Side-chain replacements in an antibody Fv modelled against a YdhG-like protein

A helical glutamate, ringed by antibody tyrosines in the starting model, marked the site on the target, a bacterial YdhG-like domain-containing protein. The rest of this mostly helical surface mixed aliphatic and charged side chains. All structures and binding effects were computed rather than measured.

Target sequence: MPAKKPTTIAQYVAAAPSAGRSHLKQIYAILKSVAPDAEETIKWNTPFFVEPRFVFAFAPFKAHCAFTPNAATLAHFQKELKAYKTTKNFLQVPYADEVPEDLIRRMAIHSLEVVTARDDDSFWKTDSEQVPQ

Starting Fv: VH: DVQLQESGPSLVKPSQTLSLTCSVTGDTMTVFYWSWIRKFPGNRLEYMGYVYFNGNSHYNPSLKSRISITRDTSKNQYYLDLNSVTTEDTATYYCANLVPYYWGQGTLVTVSA VL: DIVLTQSPATLSVTPGNSVSLSCRASQSVSIALHWYQQKSHESPRLLIKAAKKRHSGIPSRFSGSGSGTDFTLSINSVETEDFGMYFCQQYFSTNLTFGGGTKLEIK

In silico complex, binder last:
């Protein structure tokens, strides 16, 4: 029998390994406050917020958690993100560091703004055609 | 789905500490920030601050030296302490979630000699 | 601090007419602005989320617009139950702030 899997983000965060649980709870609280009406779903063992399309996601790793806004948001905050650990697609928050609440809130707001401002038909356009104004 | 109720004294003397309790019912496993907001005579609202489930808090800079917001997760309660009150702290005090759409009923606290 | 300036302070209207309430921020808050209604002896009621999204159960005569620094709450065909205080509130900053409010009253 497969092990029980969380079906909600709240369950997912509550069941997370203790090393990252506090960070995940804080990030979830920030994201929920920004997008309270977003569809919350778990895909590929990862919490996602969708409204009406992908807005942001977050996930635990062994020594850090990750926050993934949309690509336009990563580009928009690129200068400020130089002070943080990042990969191509996400901001890393080591469990030894405090959660950067102000930064994550602003990035989450920007990611939601980008998604809700776009025409759904134009979402598939190339990055050069969709540079935010 | 979540209900908030303020409790505490309705009258506090100047220079004392104003202490209020917010009792939370419903889904107590949420990870929301919880906050205190007050409404002065004349209808001005002031966001006082908030606390995470883990005790981390953020305060309005104008209140920073006088305010403490704390939580007891075992009781599903969170608290406001406002030190050294004056008559200018007379207000209706609300507990609420962080970016609030759940509000308590409010409790009027009068600061008077 | 992000200051929210609401105008007018008081707005008198005959029921059935439409009104617009202004909220201006001292710096950009993106879409991170809520609108609340507060009637006498009641807790504030959330009307509009994220500048323009109507909260569940709010009548369609309420609408919001704007982003950045300039925001508007519109009420089409004001009903007698709509009189009271209206507040904007930003959550862009961790130091959350409210506007000074607009009183909507019967003309």
């Amino acid at each position: 029998m497969p092990a029980k899997k969380p079906t909600t983000i709240a369950q997912y965060v509550a069941a997370a390994p203790s090393a990252g649980r506090s960070h995940l709870k804080q990030i979830y609280a920030i994201l929920k406050s920004v997008a309270p009406d977003a569809e919350e779903t778990i895909k590929w063992n990862t919490p996602f917020f969708v409204e009406p399309r992908f807005v942001f996601a977050f996930a635990p790793f062994k020594a850090h958690c990750a926050f993934t806004p949309n690509a336009a948001t990563l580009a928009h905050f690129q200068k400020e993100l130089k002070a943080y650990k990042t990969t191509k697609n996400f901001l890393q928050v080591p469990y030894a560091d405090e959660v950067p609440e102000d930064l994550i809130r602003r990035m989450a707001i920007h990611s939601l703004e980008v998604v809700t401002a776009r025409d759904d038909d134009s979402f598939w356009k190339t990055d050069s055609e969709q540079v935010p104004q | 789905d979540v209900q908030l109720q303020e409790s505490g004294p309705s009258l506090v003397k100047p220079s004392q500490t104003l202490s209020l309790t917010c009792s939370v019912t419903g889904d107590t496993m949420t990870v929301f920030y919880w906050s205190w907001i007050r409404k002065f005579p004349g209808n001005r609202l002031e966001y006082m601050g908030y606390v995470y489930f883990n005790g981390n808090s953020h305060y309005n800079p104008s209140l920073k030296s006088r305010i403490s917001i704390t939580r007891d997760t075992s009781k599903n309660q969170y608290y406001l302490d406002l030190n050294s009150v004056t008559t200018e702290d007379t207000a209706t005090y609300y507990c609420a979630n962080l970016v609030p759409y759940y509000w308590g009923q409010g409790t009027l606290v009068t600061v008077s000699a | 601090d992000i200051v929210l300036t609401q105008s007018p302070a008081t707005l008198s209207v005959t029921p059935g007419n439409s009104v617009s309430l202004s909220c201006r921020a001292s710096q950009s808050v993106s879409i991170a602005l809520h609108w609340y209604q507060q009637k006498s002896h009641e807790s504030p009621r959330l009307l509009i989320k994220a500048a323009k999204k109507r909260h569940s159960g709010i009548p369609s005569r309420f609408s919001g617009s704007g982003s950045g620094t300039d925001f508007t709450l519109s009420i089409n065909s004001v009903e007698t139950e709509d009189f009271g205080m209206y507040f904007c509130q930003q959550y862009f900053s961790t130091n959350l702030t409210f506007g000074g409010g607009t009183k909507l009253e019967i003309k």

Binder residues are prefixed HC (heavy chain) or LC (light chain), and unprefixed residues belong to the target. Numbering is sequential along each chain and follows no antibody scheme. Each variant was built on and compared with the running best, initially the starting Fv.

HC Tyr33His/HC Val99Tyr/LC Tyr91Lys ranked far worse. In CDR-H1, HC Tyr33 had lain against Ala29, Ile30 and Glu101 and hydrogen-bonded to that glutamate, whereas the shorter histidine reached only Ala29. HC Tyr99 preserved the CDR-H3 contact with Ser33. In CDR-L3, LC Lys91 brought a positive charge near Arg105 and the nonpolar Ile109, which may have compounded the loss of the hydrogen bond.

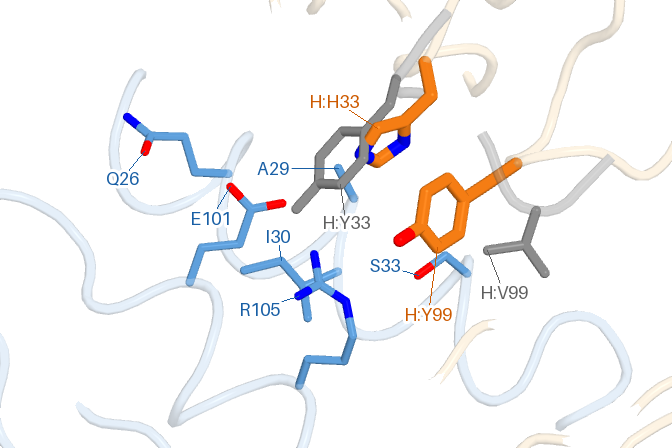
HC Tyr33His and HC Val99Tyr near Ala29, Ser33 and Glu101, with old side chains gray, new ones orange and target residues blue. Here and below, any dashes link polar atoms that lie close in one sampled model; the text follows the consensus of the predictions, so the two can differ.

Predicted affinity fell sharply with LC Lys52Pro/LC Thr94Glu. LC Thr94 in CDR-L3 had rested against Glu101 and Asp102, and its replacement set a carboxylate close to Asp102, probably causing repulsion. The CDR-L2 proline gave up a marginal contact with Thr116. The pose shifted, and HC Tyr33 and HC Tyr50 lost their hydrogen bonds to Glu101.

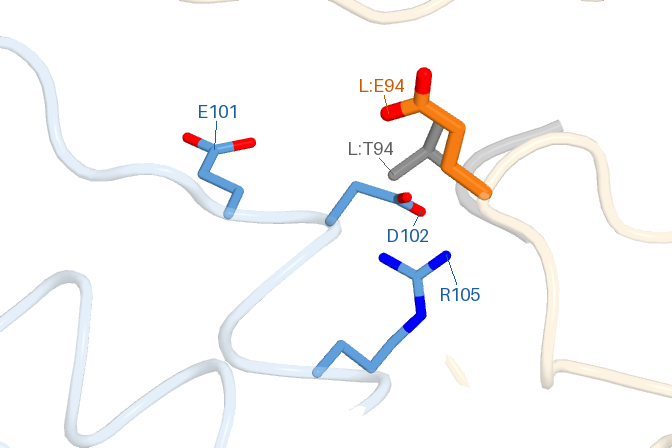
LC Thr94Glu beside Glu101, Asp102 and Arg105.

HC Phe53Arg/LC Ala32Thr/LC Lys49Leu was predicted to be strongly deleterious. Previously, HC Phe53 in CDR-H2 had contacted Lys25, LC Ala32 in CDR-L1 had met Ile109, and the framework residue LC Lys49 had formed a salt bridge with Asp37. The variant could not be placed reliably, leaving its contacts unknown. Leucine cannot form that bridge, however, and arginine might have been repelled by Lys25.

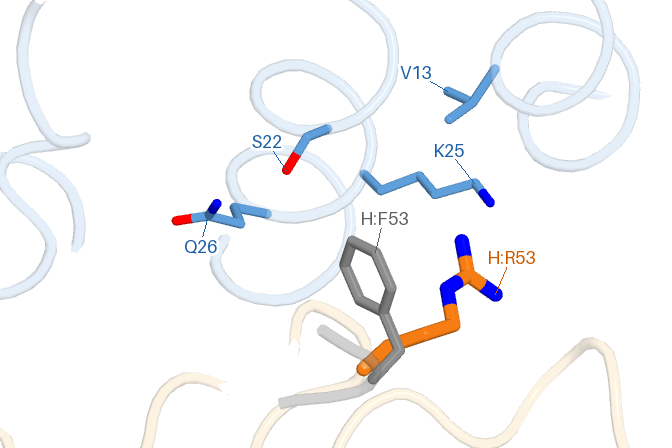
HC Phe53Arg near Ser22, Lys25 and Gln26, with the variant superposed on the earlier pose.

Predicted binding was much weaker for HC Tyr33Asp/LC Ala32Ser/LC Phe92Trp, which also lacked a dependable pose. In the earlier arrangement, aspartate would have put a negative charge where tyrosine had bonded to Glu101. The other replacements altered residues lying against Ile109 and, for LC Phe92, Arg106, so no single cause could be assigned.

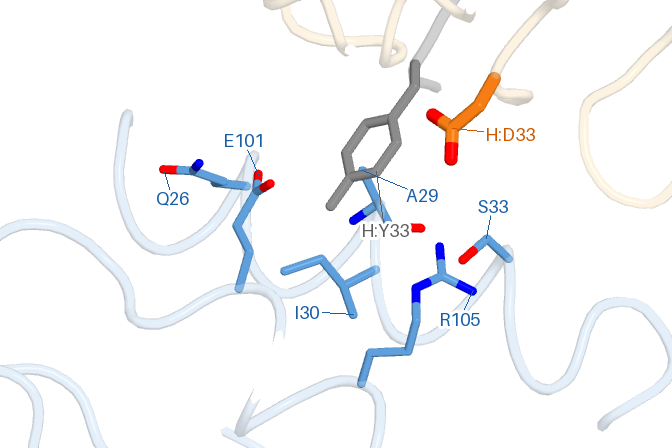
HC Tyr33Asp with Ala29, Ile30, Glu101 and Arg105.

HC Tyr33Phe/HC Asn54Arg/LC Ile31Val had a much lower predicted affinity. The phenylalanine lay against Ala29 and Ser33 but had no hydroxyl to offer Glu101. HC Arg54 found no stable partner where asparagine had grazed Ser22 and Gln26, and the shorter LC Val31 retained Glu113 but lost Leu112. Any of these losses could have contributed.

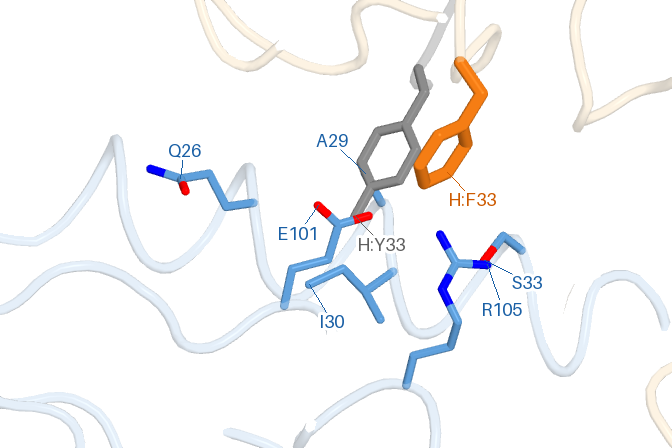
HC Tyr33Phe among Ala29, Ser33 and Glu101.

LC Ala32Gly/LC Tyr91Phe ranked better, and both replacements were carried forward. LC Tyr91 had only skimmed Ser33, Val34, Arg105 and Ile109, whereas phenylalanine settled onto Val34 and Ile109, and the glycine largely withdrew from Ile109. Removing a hydroxyl and a nearby methyl may have let the ring sit closer to this hydrophobic patch, although neither change was tested alone. Elsewhere, HC Met29 met Ala10, LC Lys49 met Pro36, and LC Thr94 gained a backbone hydrogen bond to Asp102.

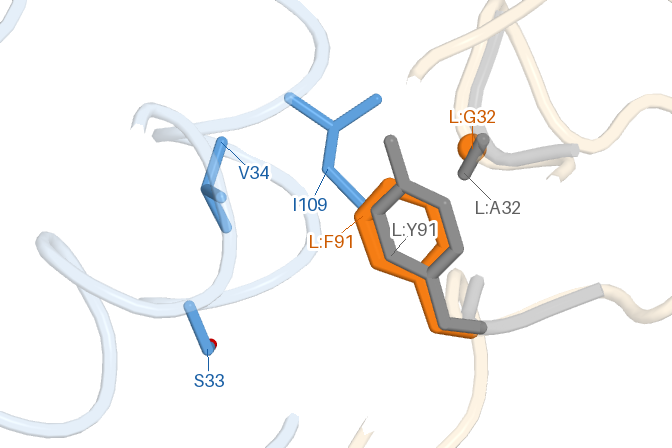
LC Tyr91Phe and LC Ala32Gly beside Ser33, Val34 and Ile109.

With HC Tyr101Ser/LC Lys52Arg/LC Phe91Trp, predicted affinity fell. Serine removed the CDR-H3 ring that had lain on Pro36, a typically favorable aromatic–proline pairing. LC Lys52 had formed a salt bridge with Asp120 in the running best, but arginine merely brushed Thr116. Tryptophan still covered Val34 and Ile109, so the cost may have arisen at the other positions or from peripheral losses, including the contact of LC Lys49 with Pro36.

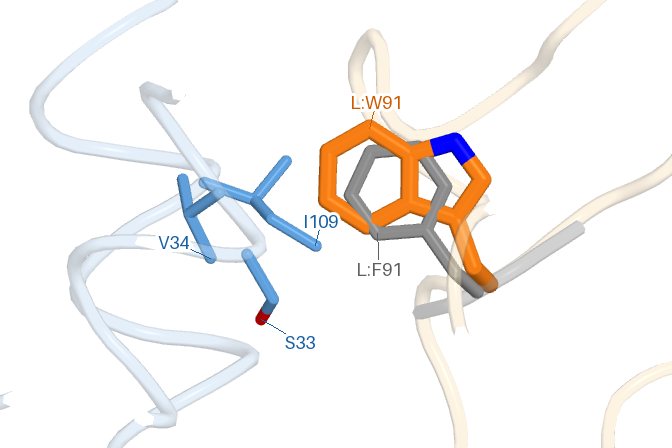
LC Phe91Trp with Ser33, Val34 and Ile109.

HC Val99Thr/HC Pro100Tyr was predicted to be neutral and was not retained. The threonine contacted Lys32 where valine had contacted Ser33, and the tyrosine also reached Lys32 where proline had had no lasting partner. These and other gains were apparently offset by losses, among them HC Tyr33 on Ala29 and HC Tyr101 on Pro36.

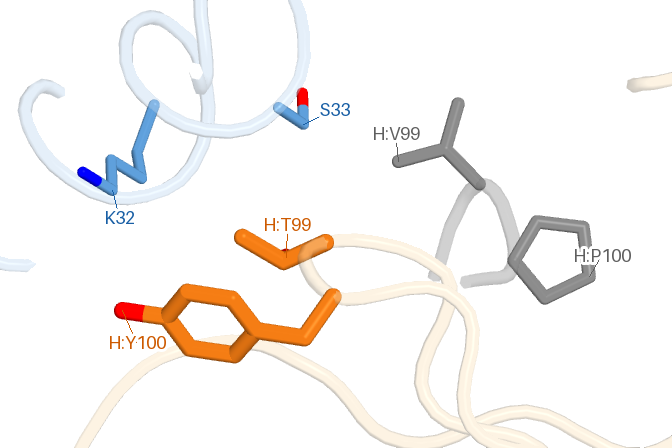
HC Val99Thr and HC Pro100Tyr near Lys32 and Ser33, with the old binder superposed on the new pose.

HC Met29Asp/HC Tyr33Phe ranked about the same, leaving the running best unchanged. Aspartate gave up the methionine's contact with Ala10, the ring moved from Ala29 to Ser33, and HC Asn54 gained a hydrogen bond to Ser22. HC Tyr33 was not bonded to Glu101 in this running best, which may explain why losing its hydroxyl was tolerated here. The accompanying replacements also differed from those tried with it earlier.

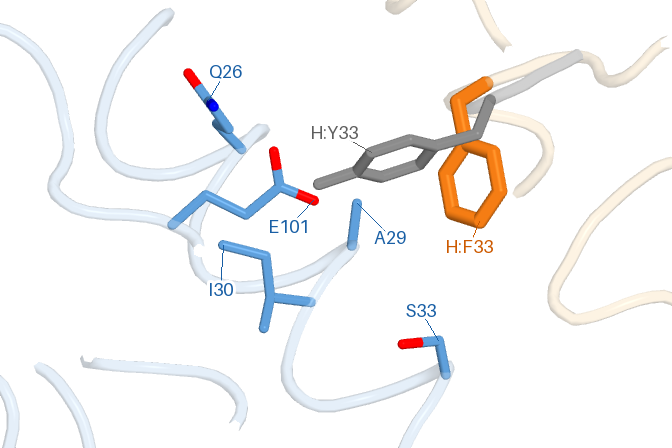
HC Tyr33Phe near Ala29, Ile30, Ser33 and Glu101.

Predicted affinity rose with HC Tyr52Leu/HC Asn54Thr/LC Phe92Tyr, which became the running best. In CDR-H2, HC Thr54 fitted against Lys25 and Gln26 where asparagine had made only glancing contacts, while HC Leu52 remained as loosely engaged as the tyrosine before it. HC Asn56 gained a hydrogen bond to Gln26 and HC Phe32 reached Lys32, although HC Phe53 left Ser22 and Gln26 and HC Met29 left Ala10. LC Tyr92 kept the ring against Arg106 and Ile109. The contacts suggested a better seating of CDR-H2, but the individual effects were not separated.

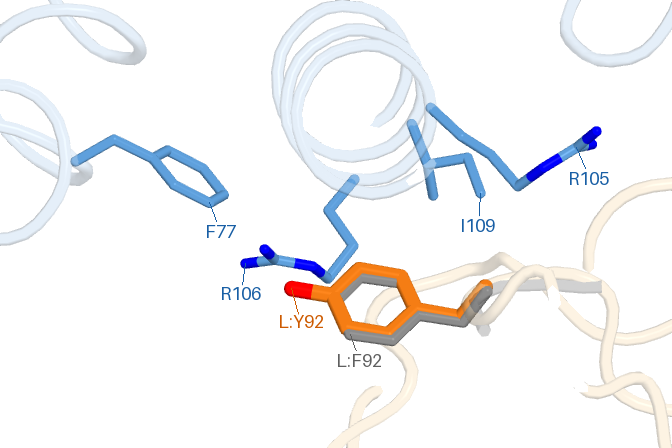
LC Phe92Tyr with Phe77, Arg105, Arg106 and Ile109.

HC Val99Ala/LC Phe91Glu gave far weaker predicted binding. Glutamate lost the close fit on Val34 and Ile109, consistent with the cost of putting a charge against nonpolar side chains. Alanine retained Ser33 and exchanged Lys32 for Pro36. Farther away, HC Thr54 parted from Gln26, and HC Asn56 lost its hydrogen bond to the same residue.

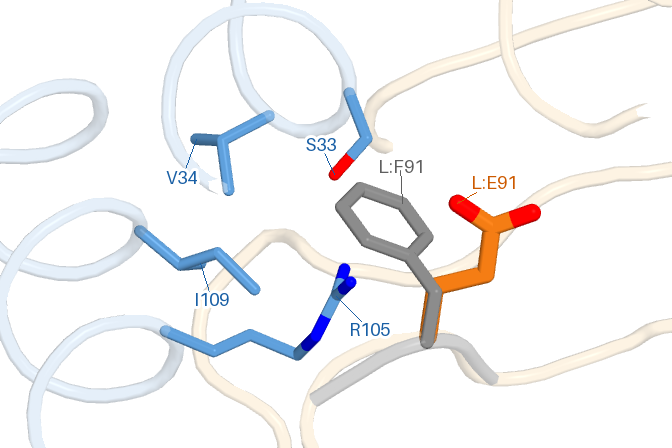
LC Phe91Glu near Val34, Arg105 and Ile109.

Predicted affinity was essentially unchanged by HC Phe53Asp/HC Tyr101Phe/LC Thr94Ser, which was not carried forward. HC Phe101 stayed on Pro36, and LC Ser94 hydrogen-bonded to Glu101 and Asp102, so both conservative replacements preserved the local chemistry. HC Asp53 lost the contacts with Lys25 and Ala29, perhaps balanced by gains such as a hydrogen bond from HC Tyr33 to the Ile30 backbone.

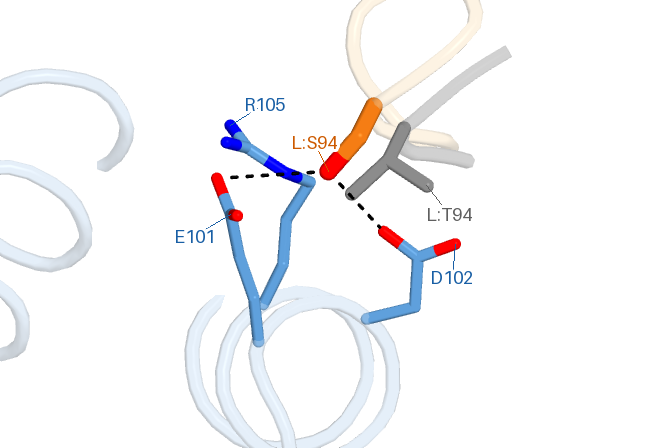
LC Thr94Ser beside Glu101, Asp102 and Arg105.

HC Tyr33Asn/HC Phe53Tyr/LC Gly32Tyr ranked far worse, and its placement on the target was uncertain. In the running best, HC Tyr33 had lain across Ala29 and Ser33 and hydrogen-bonded to Glu101 and Arg105, a span probably beyond asparagine. A tyrosine replacing LC Gly32 might also have crowded Ile109. The hydroxyl added to HC Phe53, near Lys25 and Ala29, was chemically the mildest change.

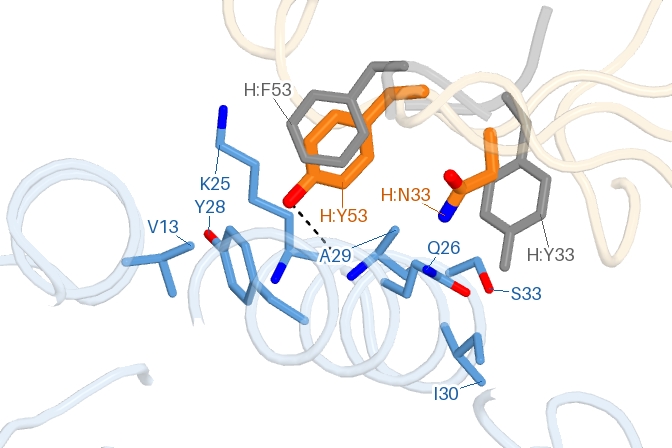
HC Tyr33Asn and HC Phe53Tyr with Lys25, Gln26, Ala29 and Ser33.

LC Tyr92Leu/LC Thr94His was predicted to be deleterious. Local contacts did not explain this, since leucine still met Arg106 and Ile109 and histidine kept the threonine's interactions with Glu101 and Asp102. The effect may have been indirect, as HC Tyr33 lost its hydrogen bond to Glu101, HC Tyr50 no longer pressed against that residue, and HC Thr54 left Gln26.

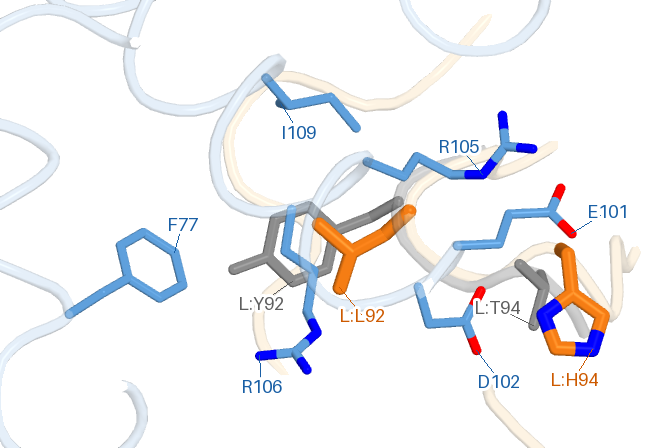
LC Thr94His and LC Tyr92Leu near Glu101, Asp102, Arg106 and Ile109.

The best design overall was HC Tyr52Leu/HC Asn54Thr/LC Ala32Gly/LC Tyr91Phe/LC Phe92Tyr. It ranked far better than the starting Fv, and its interface was predicted with confidence.

Final Fv: VH: DVQLQESGPSLVKPSQTLSLTCSVTGDTMTVFYWSWIRKFPGNRLEYMGYVLFTGNSHYNPSLKSRISITRDTSKNQYYLDLNSVTTEDTATYYCANLVPYYWGQGTLVTVSA VL: DIVLTQSPATLSVTPGNSVSLSCRASQSVSIGLHWYQQKSHESPRLLIKAAKKRHSGIPSRFSGSGSGTDFTLSINSVETEDFGMYFCQQFYSTNLTFGGGTKLEIK

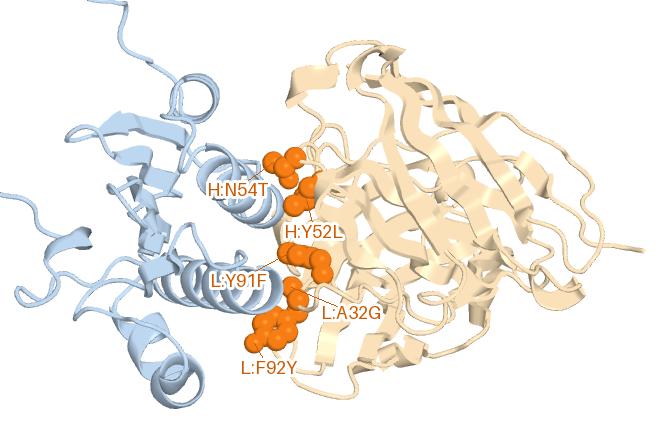
The final complex, with the target pale blue, the binder pale orange and side chains differing from the start as orange spheres.

Taken together, the predictions favored aromatic rings on the nonpolar parts of the helices: LC Phe91 on Val34 and Ile109, with the small LC Gly32 nearby, and LC Tyr92 on Arg106 and Ile109. Around Glu101 and Asp102 they favored neutral hydroxyl side chains, namely HC Tyr33, HC Tyr50 and threonine or serine at LC 94, although phenylalanine at HC 33 was tolerated in one setting. The preferred models also placed HC Thr54 and HC Asn56 at Gln26, tyrosine or phenylalanine at HC 101 over Pro36, LC Ile31 on Leu112, and LC Lys49 and LC Lys53 at the acidic loop residues Asp37 and Glu51. With the caveat that every replacement was tested in combination, the predictions disfavored either charge at LC 91, an acid at LC 94, shorter polar residues at HC 33, larger side chains at LC 32 and loss of the ring at HC 101.